A binder for this glutaredoxin domain-containing protein from Paenibacillus faced a mixed chemical problem. The site combined greasy side chains, which are best buried, with positively charged lysines and loops of exposed backbone, whose polar groups need new partners once water is displaced.

The target sequence: MLNEVLIYTKSNCIFCQKIKEWMGENKINFTDIDITNINDLKLLREIKGVPYTIIKRSGKETVICGFNPNKLRETLL

The starting binder, a nanobody: QVQLQESGGGLVAAGGSLRLSCAASGNISGILSVGWYRQAPGKERELVASIDFDDITYYADSVKGRFTISRDNAKNTVYLAMASLKPEDTAVYYCAAAESLFDEFGVKDSSLWDYWGQGTQVTVSS

Residues are numbered sequentially along each chain, without an antibody numbering scheme. Every structure and binding outcome here was computed rather than measured. Each design was compared with the baseline, the best binder up to that point.

With S100N introduced in the binder's CDR3 loop, predicted affinity fell. Neither version had a reliable pose, so contacts could not explain the drop, and the starting sequence remained the baseline.

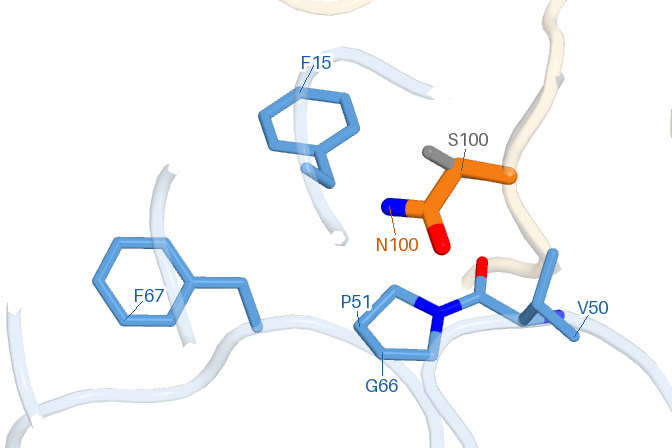
S100N near target Gly66 and Phe67, with the old binder overlaid on the new pose; old side chains are gray, new ones orange and target residues blue. Here and below, any dashes link polar atoms that lie close in one sampled model; the text counts only contacts that most of the models share.

Carrying F102M and F105Q in CDR3, the nanobody was probably a stronger binder, and both changes were kept. A credible pose emerged, with Met102 grazing the target's Phe15. Gln105 lay against target Lys48 and Gly49 and hydrogen-bonded to the backbone of Ile47, something a phenylalanine side chain cannot do. Neither change could claim the gain alone.

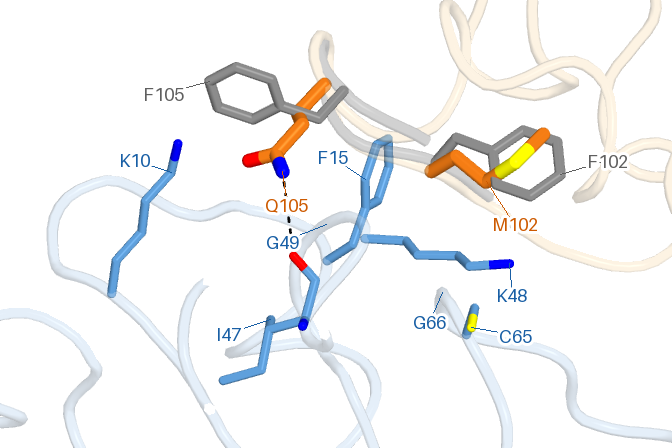
F102M and F105Q with target Phe15, Ile47, Lys48 and Gly49.

The model suggested that D103W with Q105I greatly hindered recognition, so the pair was dropped. In CDR3, Asp103 had formed a salt bridge with target Lys10, rested on Gly49 and Val50, and hydrogen-bonded to the Val50 backbone. Replacing both it and Gln105 with hydrophobic residues plausibly left polar target groups without partners.

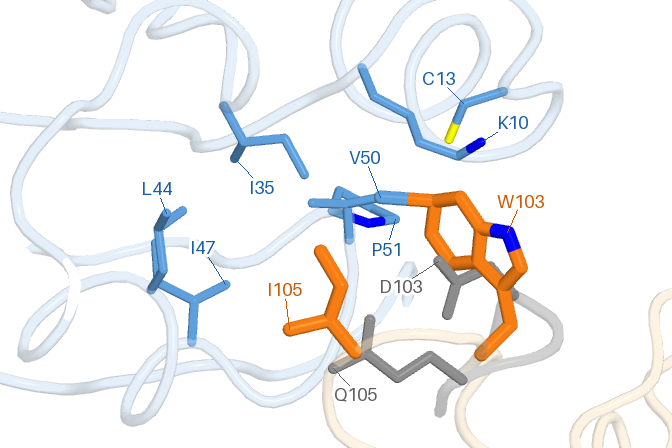
D103W and Q105I with target Lys10, Ile47 and Val50.

With L101V in CDR3, expected affinity decreased, and the baseline stood. Leu101 had nestled against the target's Phe15 and Phe67 while making a backbone-to-backbone hydrogen bond with Phe67. The valine design had no dependable pose. Valine branches right beside the main chain, which may have made that bond harder to form.

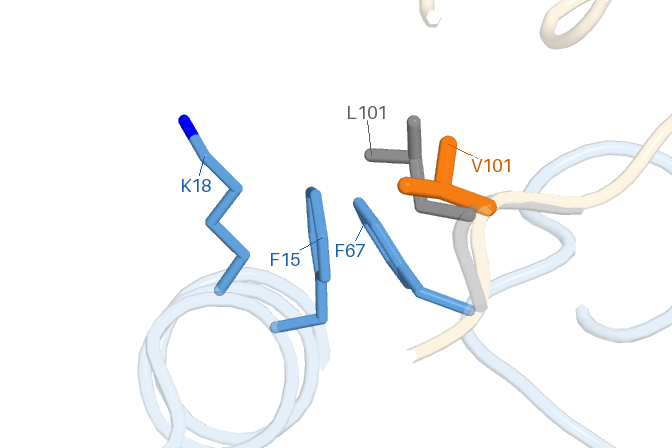
L101V with target Phe15 and Phe67.

G30A in CDR1, together with S100D, sharply weakened predicted binding and was discarded. Gly30 had only brushed the target's Asn70, while Ser100 sat against Asn68. Either the added methyl group or the bulkier, charged aspartate could have disturbed the fit.

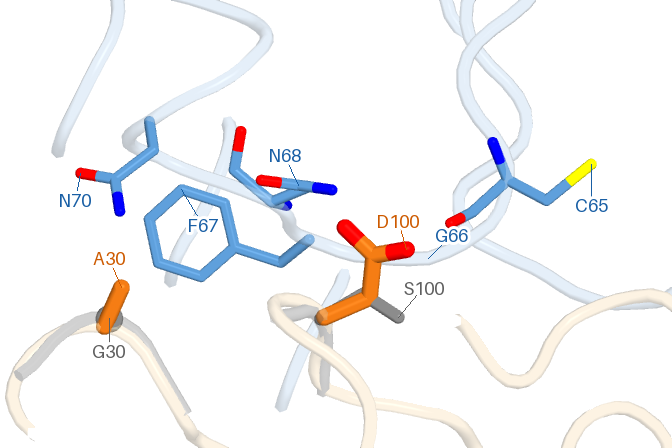
G30A and S100D overlaid on the earlier pose, with target Asn68 and Asn70.

With D103L and Q105W introduced, modelled affinity fell steeply, and neither was retained. Leucine is close to aspartate in shape, but can neither pair with target Lys10 nor accept a hydrogen bond from Val50. Tryptophan also put a large ring where Gln105 had met the target's loop.

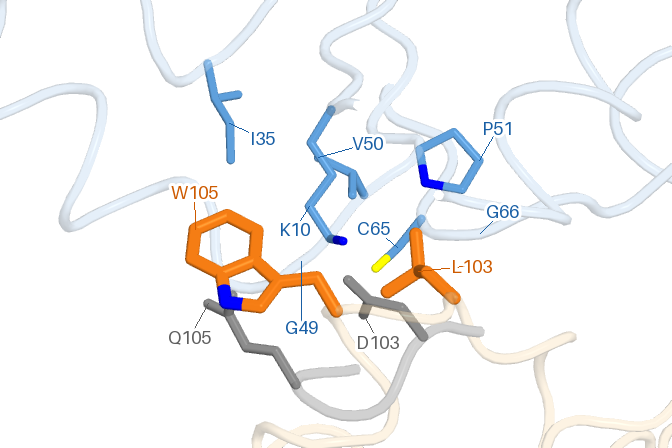
D103L and Q105W with target Lys10, Gly49 and Val50.

Carrying L101I and D103L, the nanobody was probably a far weaker binder, leaving the baseline in place. Gln105 was intact this time, which strengthened the suspicion that losing the Asp103 carboxylate was costly. Isoleucine, however, branches like valine and may also have upset the contact with target Phe67.

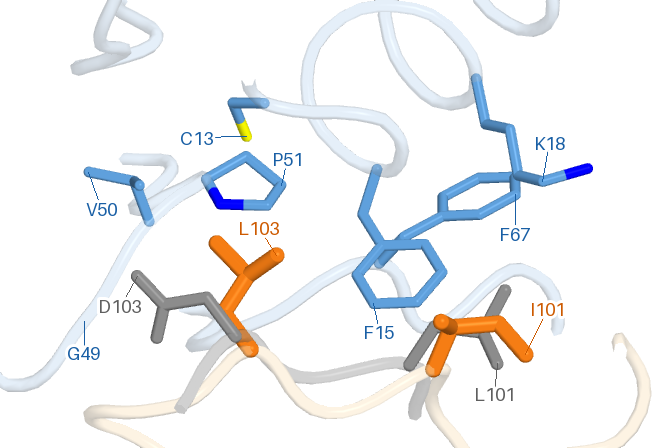
L101I and D103L overlaid on the earlier pose, with target Phe15, Val50 and Phe67.

The model suggested that S100N, now tried on the newer baseline, hindered recognition, and serine stayed. Ser100 had fitted against the target's Asn68, whereas the asparagine design could not be placed reliably. Both residues are polar, so the extra size was a plausible culprit.

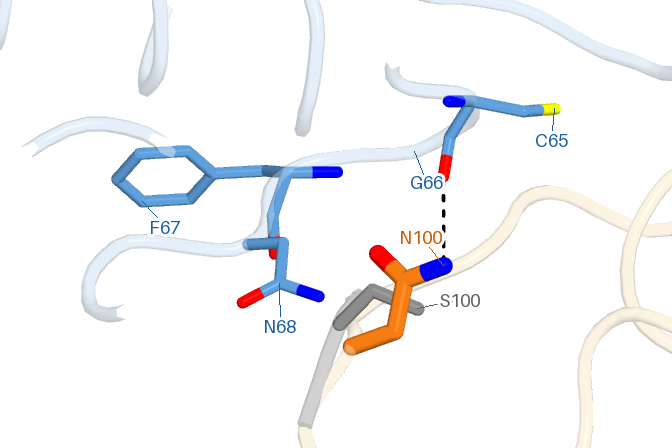
S100N with target Phe67 and Asn68.

With D54F in CDR2 and L101G in CDR3, expected affinity increased greatly, and this design became the baseline. Asp54 had formed a salt bridge with target Lys18. Phe54 instead lay across Ile14, Phe15 and Lys18, whose long carbon chain can also support a ring. Gly101 gave up leucine's packing but kept the backbone bond to target Phe67.

Nearby, the binder's Leu32 gained contact with target Phe67 and Asp52 with Phe15, while Ile56 shifted from Phe15 to Ile14. Removing the leucine may have let CDR1 and CDR2 settle onto this hydrophobic patch, although the two changes were never separated.

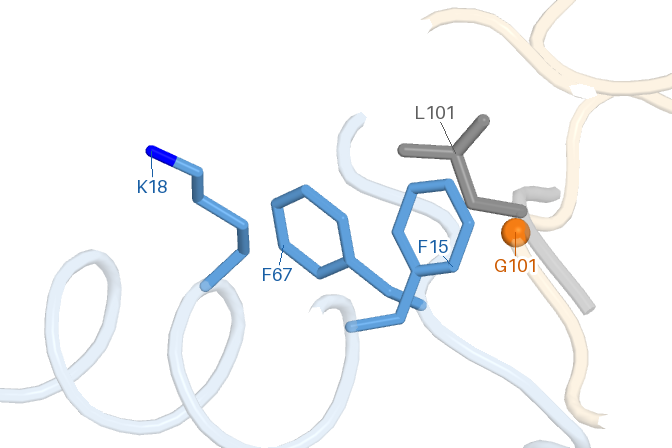
L101G with target Phe15, Lys18 and Phe67.

M102Y strengthened predicted binding and was carried forward. Met102 had only skimmed the target's Phe15, Val50 and Gly66, but Tyr102 settled onto Cys65 and Gly66. Glycine leaves its backbone open, which probably suited a flat ring. The binder's Gln105 also traded its contact with target Gly49 for a hydrogen bond to the Lys48 backbone.

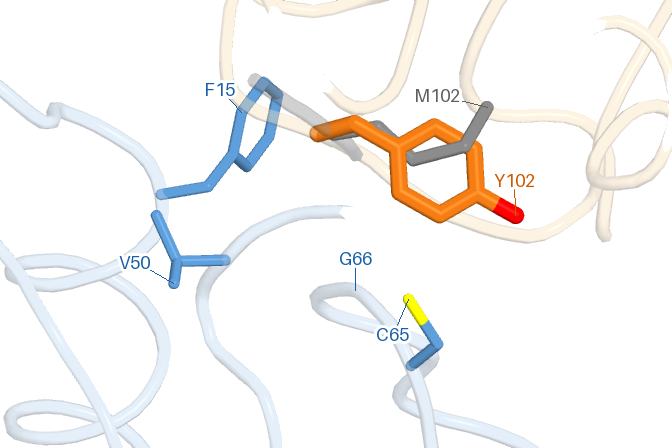
M102Y with target Cys65 and Gly66.

With Y102L and L112Q introduced in CDR3, computed affinity dropped sharply, so both were rejected. The pair removed the ring over target Cys65 and Gly66 and made a polar residue of Leu112, which had leaned on Lys48 and Cys65. Poorer coverage around Cys65 may have been the cost.

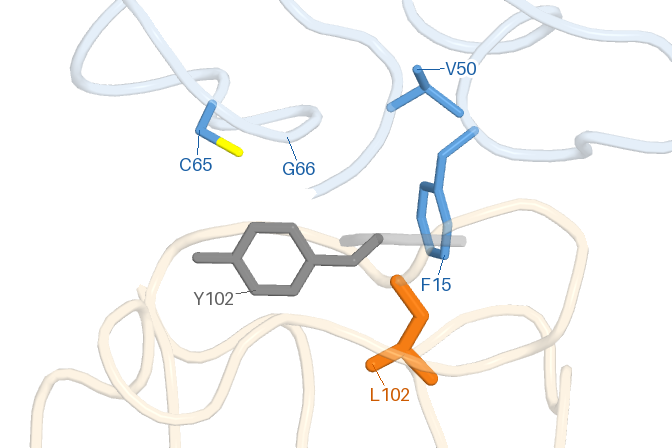
Y102L overlaid on the earlier pose, with target Cys65 and Gly66.

Carrying D103L and L112F, the nanobody was probably a much weaker binder, and the baseline held. Asp103 had gripped target Val50 through both its side chain and its backbone, besides pairing with Lys10. Leucine could not reproduce that arrangement, and Phe112 added bulk where a leucine had fitted.

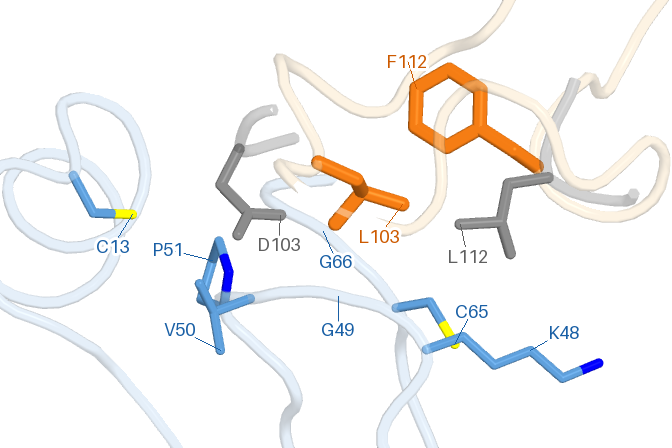
D103L and L112F with target Lys48, Val50 and Cys65.

The model suggested that F54Y with D103T severely hindered recognition, and the pair was set aside. Tyrosine added a hydroxyl to the ring lying on target Phe15 and Lys18. Threonine could still form hydrogen bonds but had no charge to offer Lys10. With no trustworthy pose, the blame could not be divided.

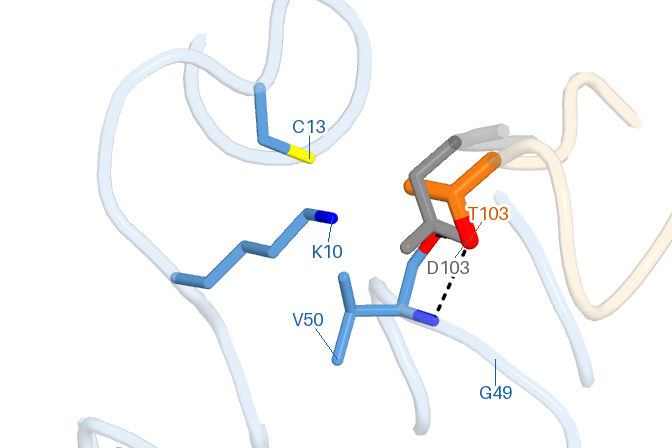
D103T with target Lys10, Gly49 and Val50.

With E99Y in CDR3, expected affinity decreased, so glutamate was retained. Both residues made only glancing contact with target Phe67, Asn68 and Pro69, so the ring added no real packing. The binder's Gln105 lost its bond to the target's Lys48 backbone, but the contacts offered no firm explanation.

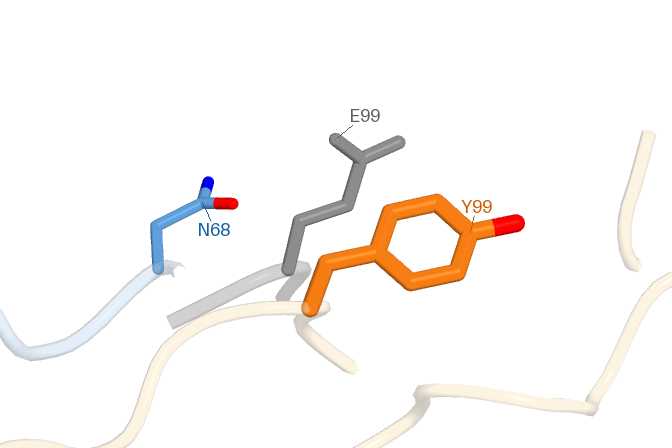
E99Y with target Asn68.

G106A and L112F, both in CDR3, greatly weakened predicted binding and were not kept. Gly106 had passed lightly over target Lys48 and Gly49, and Leu112 had rested on Lys48 and Cys65. Both replacements were larger, so crowding was possible, as was the loss of a loop shape that glycine allowed.

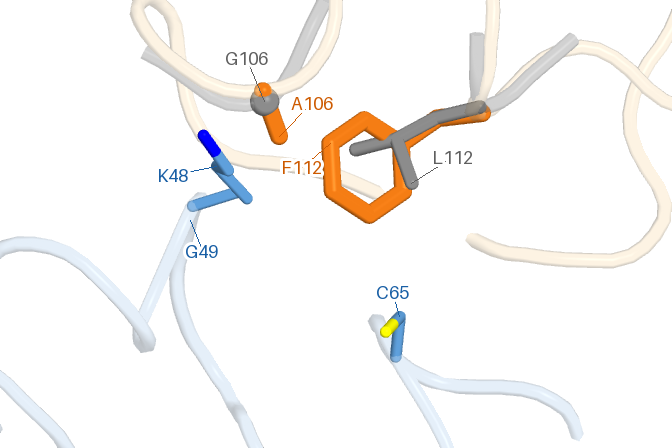
G106A and L112F with target Lys48, Gly49 and Cys65.

With D103V introduced alone, modelled affinity fell steeply, and aspartate stayed. This design isolated the position. Valine could supply neither the salt bridge to target Lys10 nor the side-chain hydrogen bond to Val50, and no convincing pose remained. A need for the carboxylate fitted every replacement tried here.

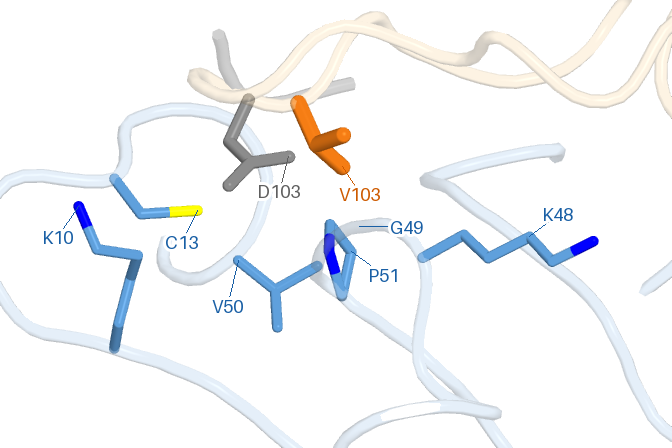
D103V with target Lys10, Gly49 and Val50.

Carrying Y102W and D109H in CDR3, the nanobody was probably a stronger binder, and it became the baseline. Trp102 kept tyrosine's packing on target Cys65 and Gly66 and added a hydrogen bond to the Cys65 backbone, as its ring NH allows. His109 lay against target Lys48, as Asp109 had. Meanwhile, the binder's Ser100 lost contact with Gly66, and Gln105 lost its bonds to the Ile47 and Lys48 backbones. The tryptophan's new bond was an appealing explanation, but histidine may have contributed.

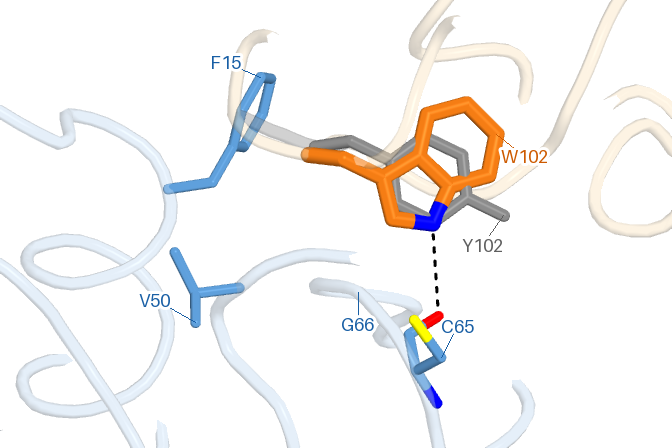
Y102W with target Cys65 and Gly66.

The model suggested that H109W strongly hindered recognition, so histidine remained. Aspartate and histidine had both fitted against target Lys48, but the tryptophan design had no reliable placement. Its double ring may simply have been too large.

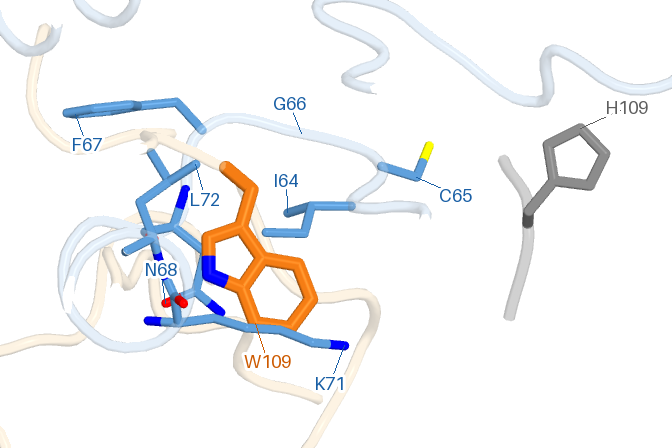
H109W overlaid on the earlier pose, with target Cys65, Gly66 and Phe67.

With G101V and G106H, expected affinity decreased greatly, and the baseline was unchanged. Both glycines had made backbone-to-backbone hydrogen bonds, Gly101 with target Phe67 and Gly106 with Lys48. Adding side chains could have obstructed either close approach.

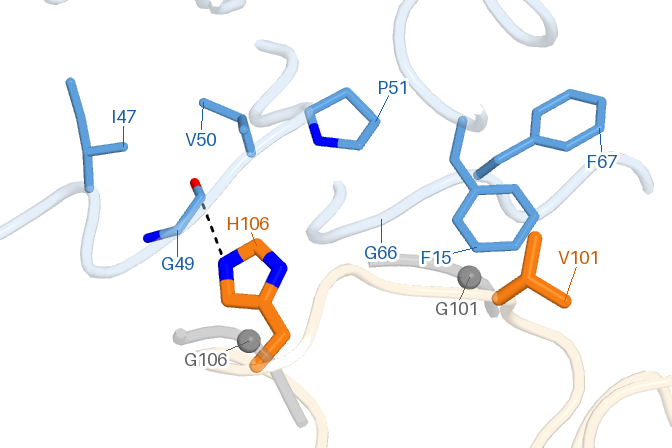
G101V and G106H with target Phe15, Gly49 and Phe67.

The best design overall differed from the start by D54F, L101G, F102W, F105Q and D109H. It had a confidently modelled interface and was predicted to bind far better.

Its sequence: QVQLQESGGGLVAAGGSLRLSCAASGNISGILSVGWYRQAPGKERELVASIDFFDITYYADSVKGRFTISRDNAKNTVYLAMASLKPEDTAVYYCAAAESGWDEQGVKHSSLWDYWGQGTQVTVSS

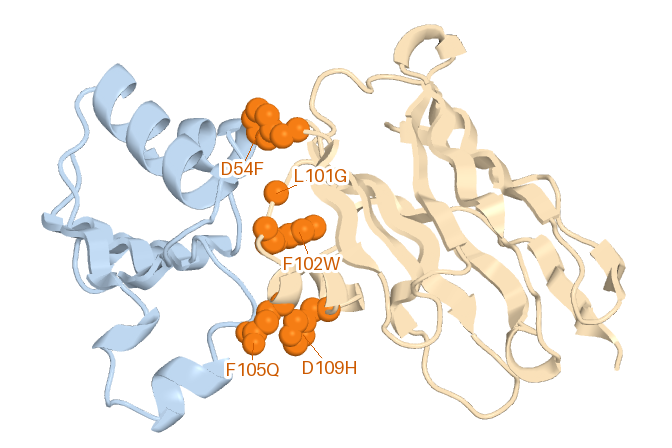
The final complex, with the target pale blue, the binder pale orange and side chains that differ from the start as orange spheres.

For this target, the predictions favored a CDR3 that followed the exposed backbone closely. The clearest requirement was Asp103, pairing with target Lys10 and bonding to Val50. Beside it, they favored an aromatic residue at 102 over target Cys65 and Gly66, with tryptophan also offering a hydrogen bond. The best design had glycines at 101 and 106, bonding to the target's Phe67 and Lys48 backbones, and a small serine at 100, bonding to Asn68.

Around that polar core, the predictions favored hydrophobic cover: Phe54 on target Ile14, Phe15 and Lys18, Leu32 on Phe67 and Pro69, and Leu112 on Lys48 and Cys65. They argued against replacing Asp103, enlarging Ser100, or putting tyrosine at 99, valine at 101 or tryptophan at 109. Adding bulk at 106 or 112 also looked risky, although those changes were only ever tried alongside another.